Student: The site on this target, a C_GCAxxG_C_C family protein from the Terrabacteria group, features a tyrosine at the end of a helix.

Here is the target: MAEKMTPERAAEILGQGFHCSQCVMGHAAEVLGLDVDEARKRTAGLGGGMFWGEMCGAVLGAGVALGEAYGFDQPDPGEKDQILQAKVREFQKRFVEKYGTVRCRLLLGGFNIADPEGPSPCDRENPFVHCGEYCATACDILDDLLPQK

Here is the starting nanobody: DVQLVESGGGLVQPGGSLRLSCAASGFTFSESVMGWFRQAPGKEREFIGAINKVGIPLYYAISERGRFTISRDNSKNTLYLQMNSLRPEDTAVYYCAARQPYPGFDGEEEDFDYWGQGTLVTVSS

In silico complex, binder last:
Amino acid sequence: MAEKMTPERAAEILGQGFHCSQCVMGHAAEVLGLDVDEARKRTAGLGGGMFWGEMCGAVLGAGVALGEAYGFDQPDPGEKDQILQAKVREFQKRFVEKYGTVRCRLLLGGFNIADPEGPSPCDRENPFVHCGEYCATACDILDDLLPQK
Amino acid sequence: DVQLVESGGGLVQPGGSLRLSCAASGFTFSESVMGWFRQAPGKEREFIGAINKVGIPLYYAISERGRFTISRDNSKNTLYLQMNSLRPEDTAVYYCAARQPYPGFDGEEEDFDYWGQGTLVTVSS
Repeated sequence: MAEKMTPERAAEILGQGFHCSQCVMGHAAEVLGLDVDEARKRTAGLGGGMFWGEMCGAVLGAGVALGEAYGFDQPDPGEKDQILQAKVREFQKRFVEKYGTVRCRLLLGGFNIADPEGPSPCDRENPFVHCGEYCATACDILDDLLPQK
Repeated sequence: DVQLVESGGGLVQPGGSLRLSCAASGFTFSESVMGWFRQAPGKEREFIGAINKVGIPLYYAISERGRFTISRDNSKNTLYLQMNSLRPEDTAVYYCAARQPYPGFDGEEEDFDYWGQGTLVTVSS
């Protein structure tokens, strides 16, 4: 079915021009049996924390993936909403436990993606150097939280 | 008892380098977000940088422009600040700080729960 998302594979996907949200949701689409191209298109706008640097695009893509698996489309969802929220909170907890934050700006070492021409808090060559790892971790957590066959 | 003990401060000439250390005890260092701050005489405390438990920096102050590197050694419960190309305006007391990892880190001074006593760095001819 879906292959494990390694940091190296994630970095390759990002190098093709996809955002972190698309990398994560593309992987989730393979796990869930969804159209990968459509999944990537629908999550493109979530890149860079909606290009505002607040919530990490990998985390946002994971939120969409969990919504695909556990979401509801009818009013008065009852237990479905409780299950959805529990899955999303567990994802957040695991990601924060590893990296300390879900904020895109901090995960990029302070780089402000909403003002890319503005002052940078560091003189780092590539503020995106860890994004492959973030995507791979997000995919690893999703592999545990998404429905199993 | 949580303790954070900074060391490595001293007098250094402009253009010189220093490596600050922060020895931690009394909490699970390997699960913490760690940070460095400094306070020059008569000024407010400045947030210098932070690093998560896996060793990825979460913040560096703009004023540093790549001159400082934050790192950690979880096997030694020690946080480091390598400071290069030091300038007289870097003269300050440097503080180590630690926080619990949950809820998420927002990059604010109020996020830090524990503080060291500081080590003085003087950059002067």

How do they meet?

Tutor: Numbering each chain sequentially, that tyrosine is target Tyr99, and the binder's CDR2 residues Asn52, Val54 and Ile56 gather around it. CDR3 hydrogen-bonds to the loop that follows, while the framework reaches target Pro119 to Arg124. All structures and outcomes here come from computation rather than experiment.

Student: What does Tyr102Lys do in CDR3?

Tutor: Predicted affinity is lower. The tyrosine only grazes target Val96, which hardly explains why the lysine design cannot be placed confidently.

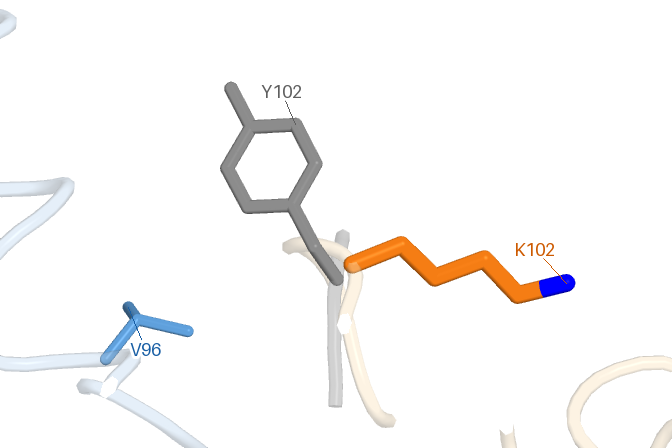
Tyr102Lys near target Val96, with the old side chain gray, the new one orange and target residues blue. In every panel, a dashed line is a polar contact in that particular model; the text goes by what most predictions agree on, which may be fewer bonds.

Student: And Gln100Phe/Gly104Tyr, also in CDR3?

Tutor: Predicted affinity is higher, making this the parent for further mutations. Binder Gly104 brushes target Val96 and Gly100, whereas tyrosine rests against Val96 and Thr101. Binder Phe105 loses its backbone hydrogen bond to target Thr101. Neither residue at binder position 100 makes steady contact, but either mutation could be responsible.

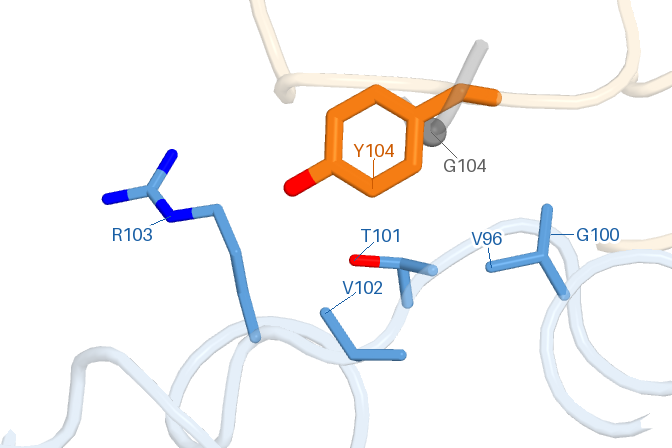
Gly104Tyr beside target Val96, Gly100 and Thr101.

Student: What about Lys53Tyr/Tyr59Phe in CDR2?

Tutor: It gives much lower predicted affinity. The parent's Lys53 hydrogen-bonds to the backbone of target Glu97 and lies against Lys98, while its Tyr59 skims target Gly109 and Gly110. The new design has no reliable pose to compare.

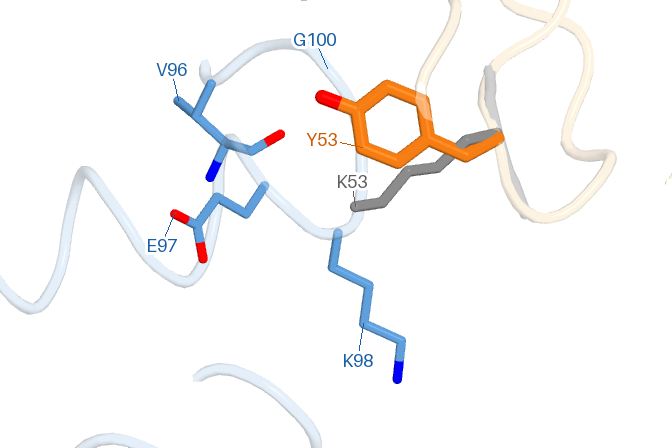
Lys53Tyr laid onto the parent's pose, near target Glu97 and Lys98.

Student: How does Asn52Val/Leu58Trp fare in that loop?

Tutor: Predicted affinity is far lower, and the placement is uncertain. Binder Asn52 touches target Tyr99 and hydrogen-bonds to its backbone, and binder Leu58 sits against target Thr101 and Leu106. Valine's side chain cannot make that bond, and tryptophan may be too bulky.

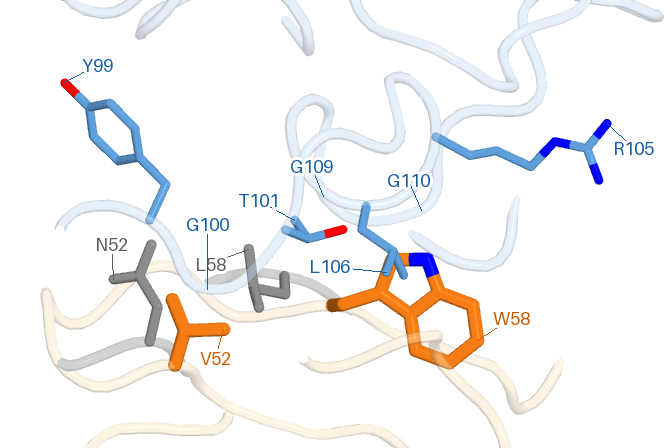
Asn52Val/Leu58Trp with target Tyr99, Thr101 and Leu106.

Student: And Val54Asp/Tyr104Ala?

Tutor: Much lower predicted affinity, with no dependable pose. Aspartate puts a charge where binder Val54 covers target Tyr99, and alanine removes the ring lying on target Val96 and Thr101. Their effects cannot be separated.

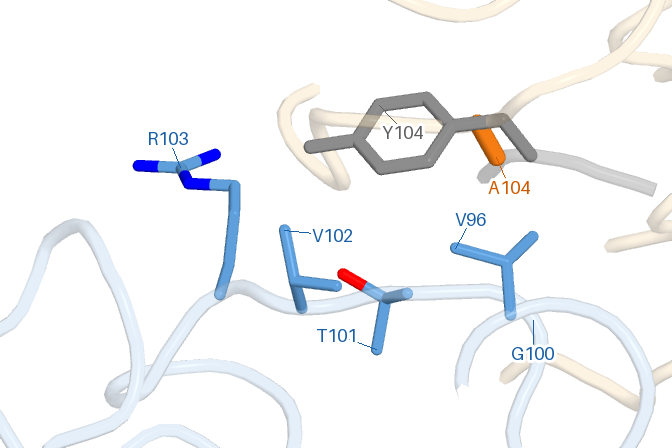
Tyr104Ala near target Val96 and Thr101.

Student: What happens with Pro101Ala/Pro103Gly in CDR3?

Tutor: Predicted affinity drops sharply, and no convincing complex emerges. Binder Pro103 leans on target Val96, while binder Pro101 has no steady partner. Replacing both prolines might leave the loop too flexible.

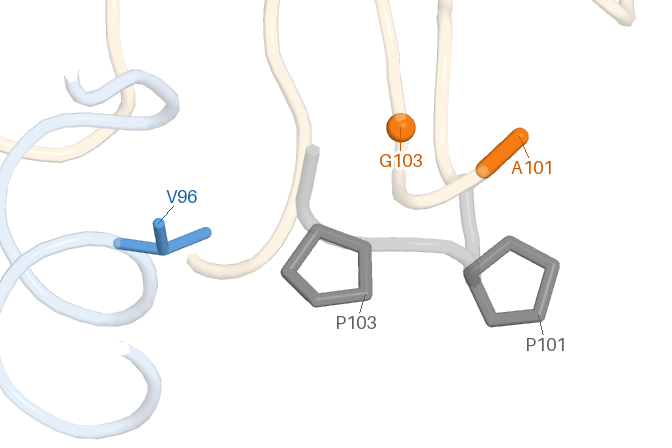
Pro101Ala/Pro103Gly laid onto the parent's pose, near target Val96.

Student: What about Val33Ile/Tyr104Gly?

Tutor: This design has higher predicted affinity and becomes the parent. In CDR1, Val33 has no steady contact, but isoleucine just reaches target Gly100. The restored glycine only brushes target Val96 and Gly100, while binder Pro103 gains contact with target Glu97. So the ring at 104 is dispensable here, though neither mutation earns the credit alone.

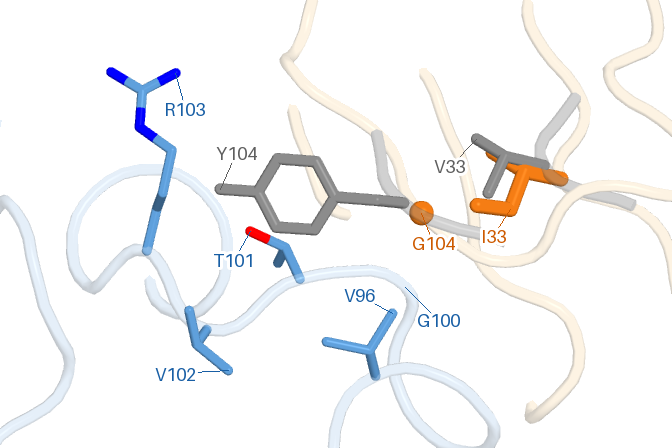
Val33Ile/Tyr104Gly with target Val96, Gly100 and Thr101.

Student: And Gly107Asn?

Tutor: Predicted affinity is far lower. This CDR3 glycine lightly touches target Leu106, and the asparagine design cannot be positioned reliably. Perhaps a side chain has no room, or the loop needs a bend that glycine allows.

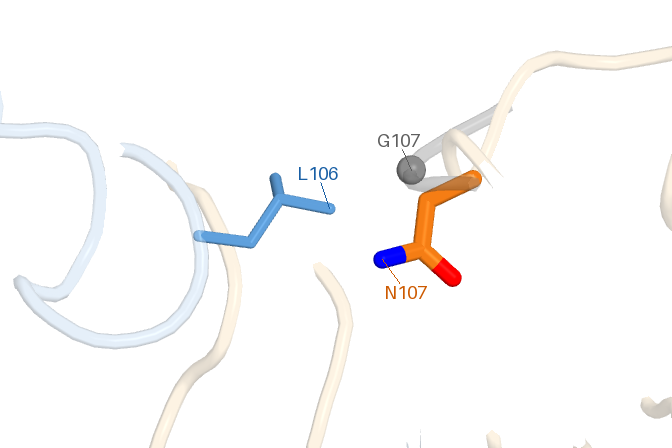
Gly107Asn beside target Leu106.

Student: What does Lys53Gln do?

Tutor: It lowers predicted affinity. Glutamine keeps the hydrogen bond to target Glu97's backbone and adds others to the backbones of Val96 and Gly100, but gives up lysine's packing against Lys98. Elsewhere, contacts with target Gly100 and Thr101 grow, while binder Tyr60 loses a backbone bond to target Gly109 and binder Pro103 leaves Glu97. Extra hydrogen bonds need not mean a better interface.

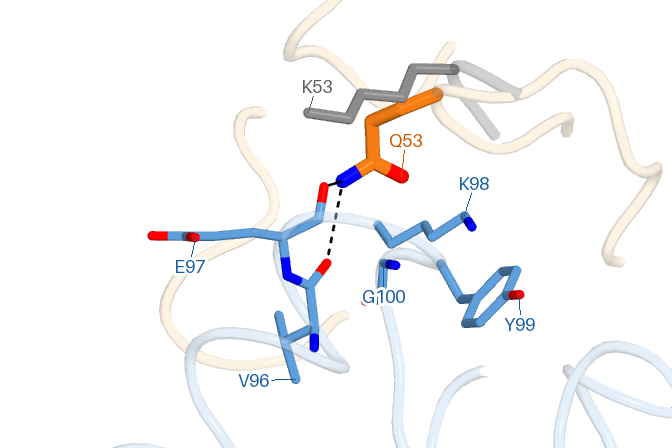
Lys53Gln with target Val96 through Gly100.

Student: And Lys53Tyr by itself?

Tutor: Again, predicted affinity is lower. The ring spreads along target Glu97 through Gly100 but lacks lysine's hydrogen bond. Binder Val54 also loses its packing with target Lys98, and binder Pro103 with Glu97. Lysine may suit this helix end because it combines a slender chain with a positive tip, which backbone carbonyls favor.

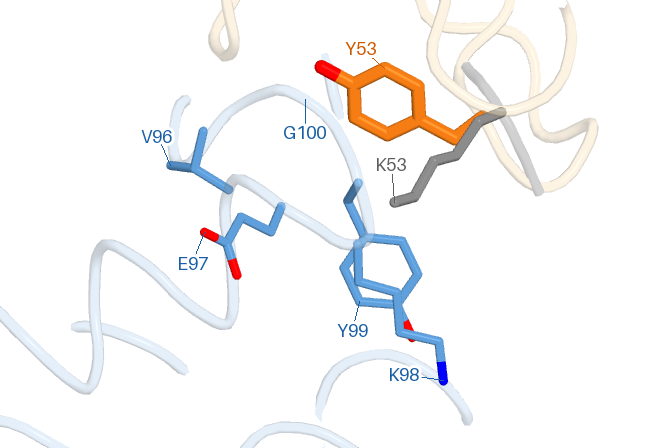
Lys53Tyr with target Val96 through Gly100.

Student: How about Asn52Trp?

Tutor: Predicted affinity falls steeply, with no trustworthy pose. A large ring probably cannot fit where asparagine bonds to target Tyr99's backbone.

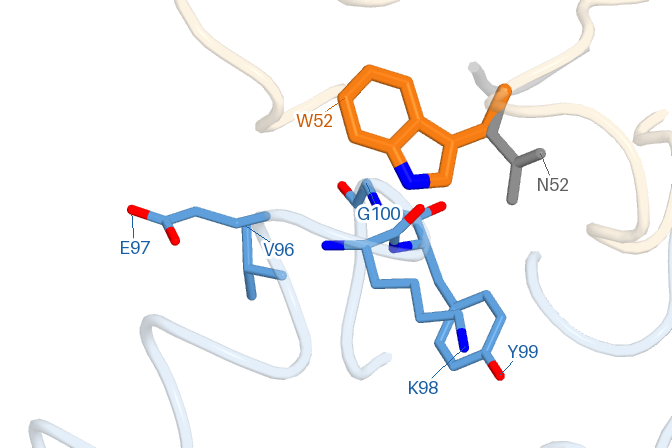
Asn52Trp laid onto the parent's pose, near target Lys98, Tyr99 and Gly100.

Student: And the smaller Asn52Thr?

Tutor: That too gives much lower predicted affinity. Threonine still touches target Tyr99, and binder Leu58 gains contact with target Leu107, but the hydrogen bond to Tyr99 is gone. This suggests that the bond matters and that being small and polar is not enough.

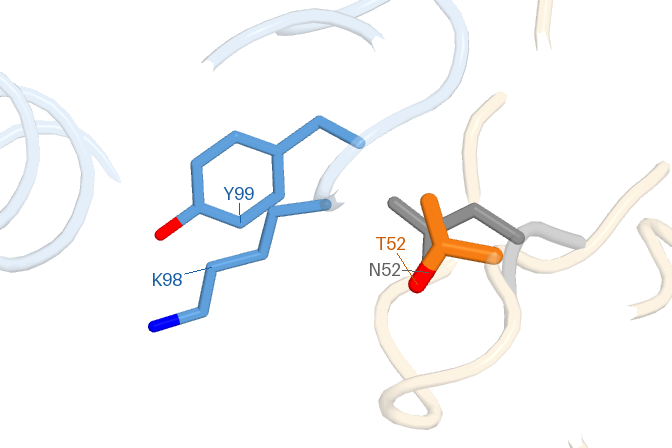
Asn52Thr beside target Lys98 and Tyr99.

Student: What about Asn52Leu/Gly104Gln?

Tutor: Predicted affinity is far lower, and the binding geometry is unresolved. Leucine is close to asparagine in size but cannot make its bond to target Tyr99, which fits the other mutations at 52. Glutamine, replacing a glycine near target Val96 and Gly100, may also contribute.

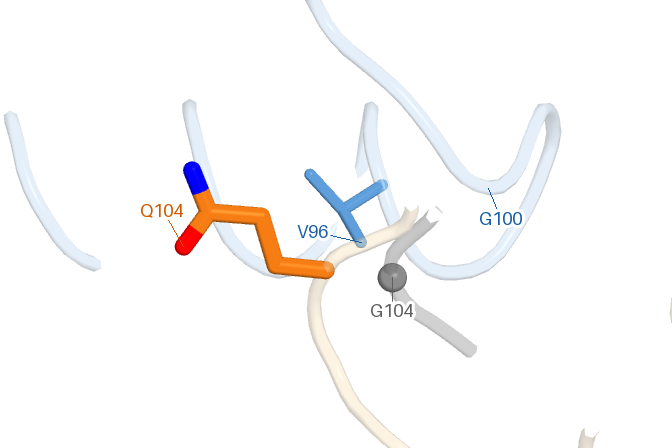
Gly104Gln near target Val96 and Gly100.

Student: How does Leu58Phe/Tyr59Arg do?

Tutor: It has much lower predicted affinity and no credible placement. In this parent, Leu58 lightly touches a patch including target Thr101 and Leu106, and Tyr59 skims target Gly109 and Gly110. Both designs with an aromatic at 58 fare poorly, hinting at crowding, but each carries another mutation.

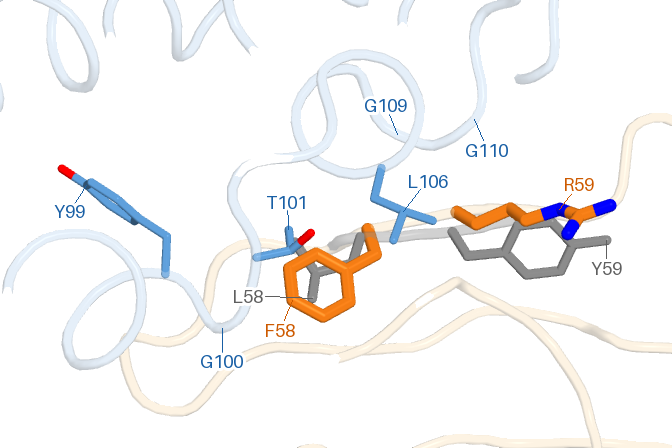
Leu58Phe/Tyr59Arg with target Thr101, Leu106, Gly109 and Gly110.

Student: And Pro103Ser?

Tutor: Predicted affinity is higher, and this becomes the parent. Proline lies against target Val96 and Glu97, whereas serine merely grazes Gly100. However, binder Tyr102 now meets target Glu97, binder Leu58 settles on Thr101, and the backbone of binder Gly66 bonds to Arg124, although binder Val54 leaves Lys98. Releasing the proline may let the binder seat itself better.

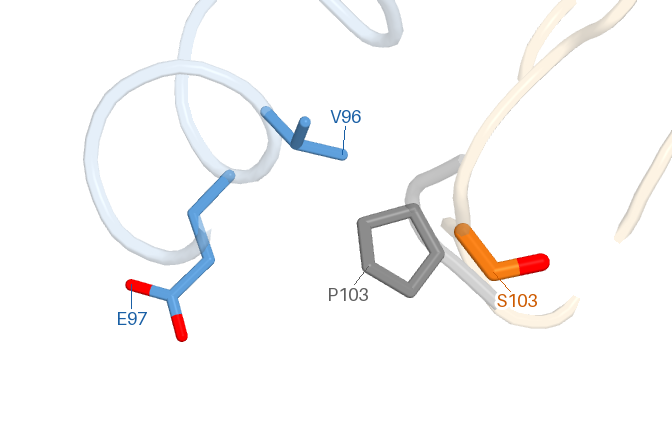
Pro103Ser near target Val96 and Glu97.

Student: What does Val54Ile/Tyr59Phe do?

Tutor: Predicted affinity is about the same, so the parent stays. Isoleucine keeps contact with target Tyr99 and adds Lys98, while phenylalanine skims Gly109 and Gly110 as tyrosine does. Binder Phe105 gains a backbone bond to target Thr101, and binder Ile62 loses contact with Ser120.

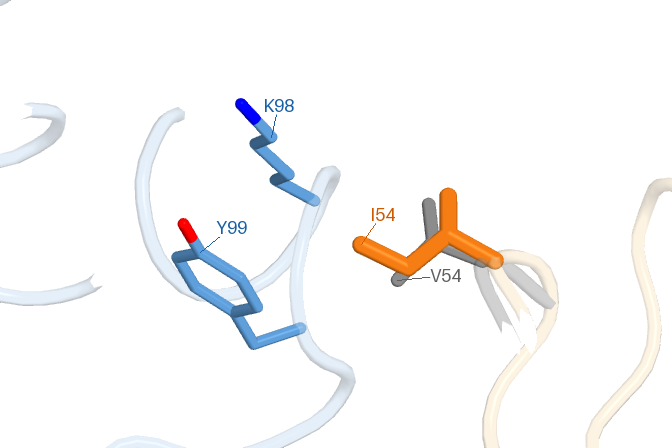
Val54Ile beside target Lys98 and Tyr99.

Student: Which design is best overall?

Tutor: The one carrying Val33Ile/Gln100Phe/Pro103Ser. Its predicted affinity is much higher than the starting design's, and its interface is modelled with moderate confidence.

Its sequence is: DVQLVESGGGLVQPGGSLRLSCAASGFTFSESIMGWFRQAPGKEREFIGAINKVGIPLYYAISERGRFTISRDNSKNTLYLQMNSLRPEDTAVYYCAARFPYSGFDGEEEDFDYWGQGTLVTVSS

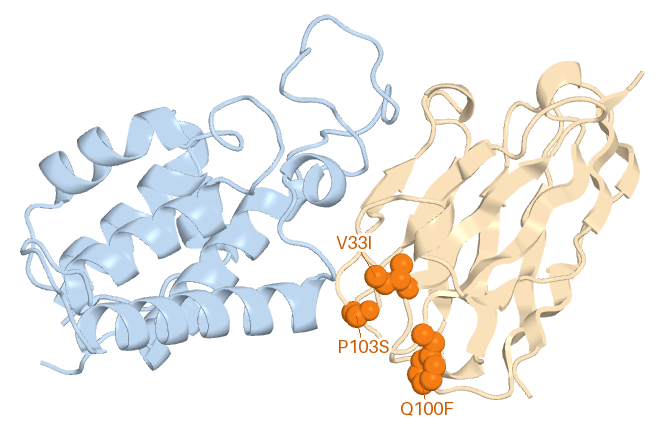
The whole final complex, target pale blue and binder pale orange, with side chains that differ from the start as orange spheres.

Student: So what does this target want from a binder?

Tutor: The predictions favor a CDR2 that surrounds target Tyr99 and bonds to the nearby backbone. That means asparagine at 52, lysine at 53, and aliphatic side chains at 54 and 56, with Leu58 against target Thr101 and Leu106.

In CDR3, Tyr102 lies on target Glu97 and bonds to the backbones of Lys98 and Gly100, while the backbones of binder Phe105 and Asp106 bond to target Gly100 and Arg103. Serine is favored over proline at binder position 103, and glycine over asparagine at 107. Framework residues Tyr60, Ile62 and Gly66 extend the interface to target Gly109 and the Pro119 to Arg124 loop.

The predictions argue against replacing binder Asn52 or Lys53, or putting lysine at 102. Less certainly, because the mutations come in pairs, they disfavor a negative charge at 54, an aromatic at 58 and removing both CDR3 prolines together.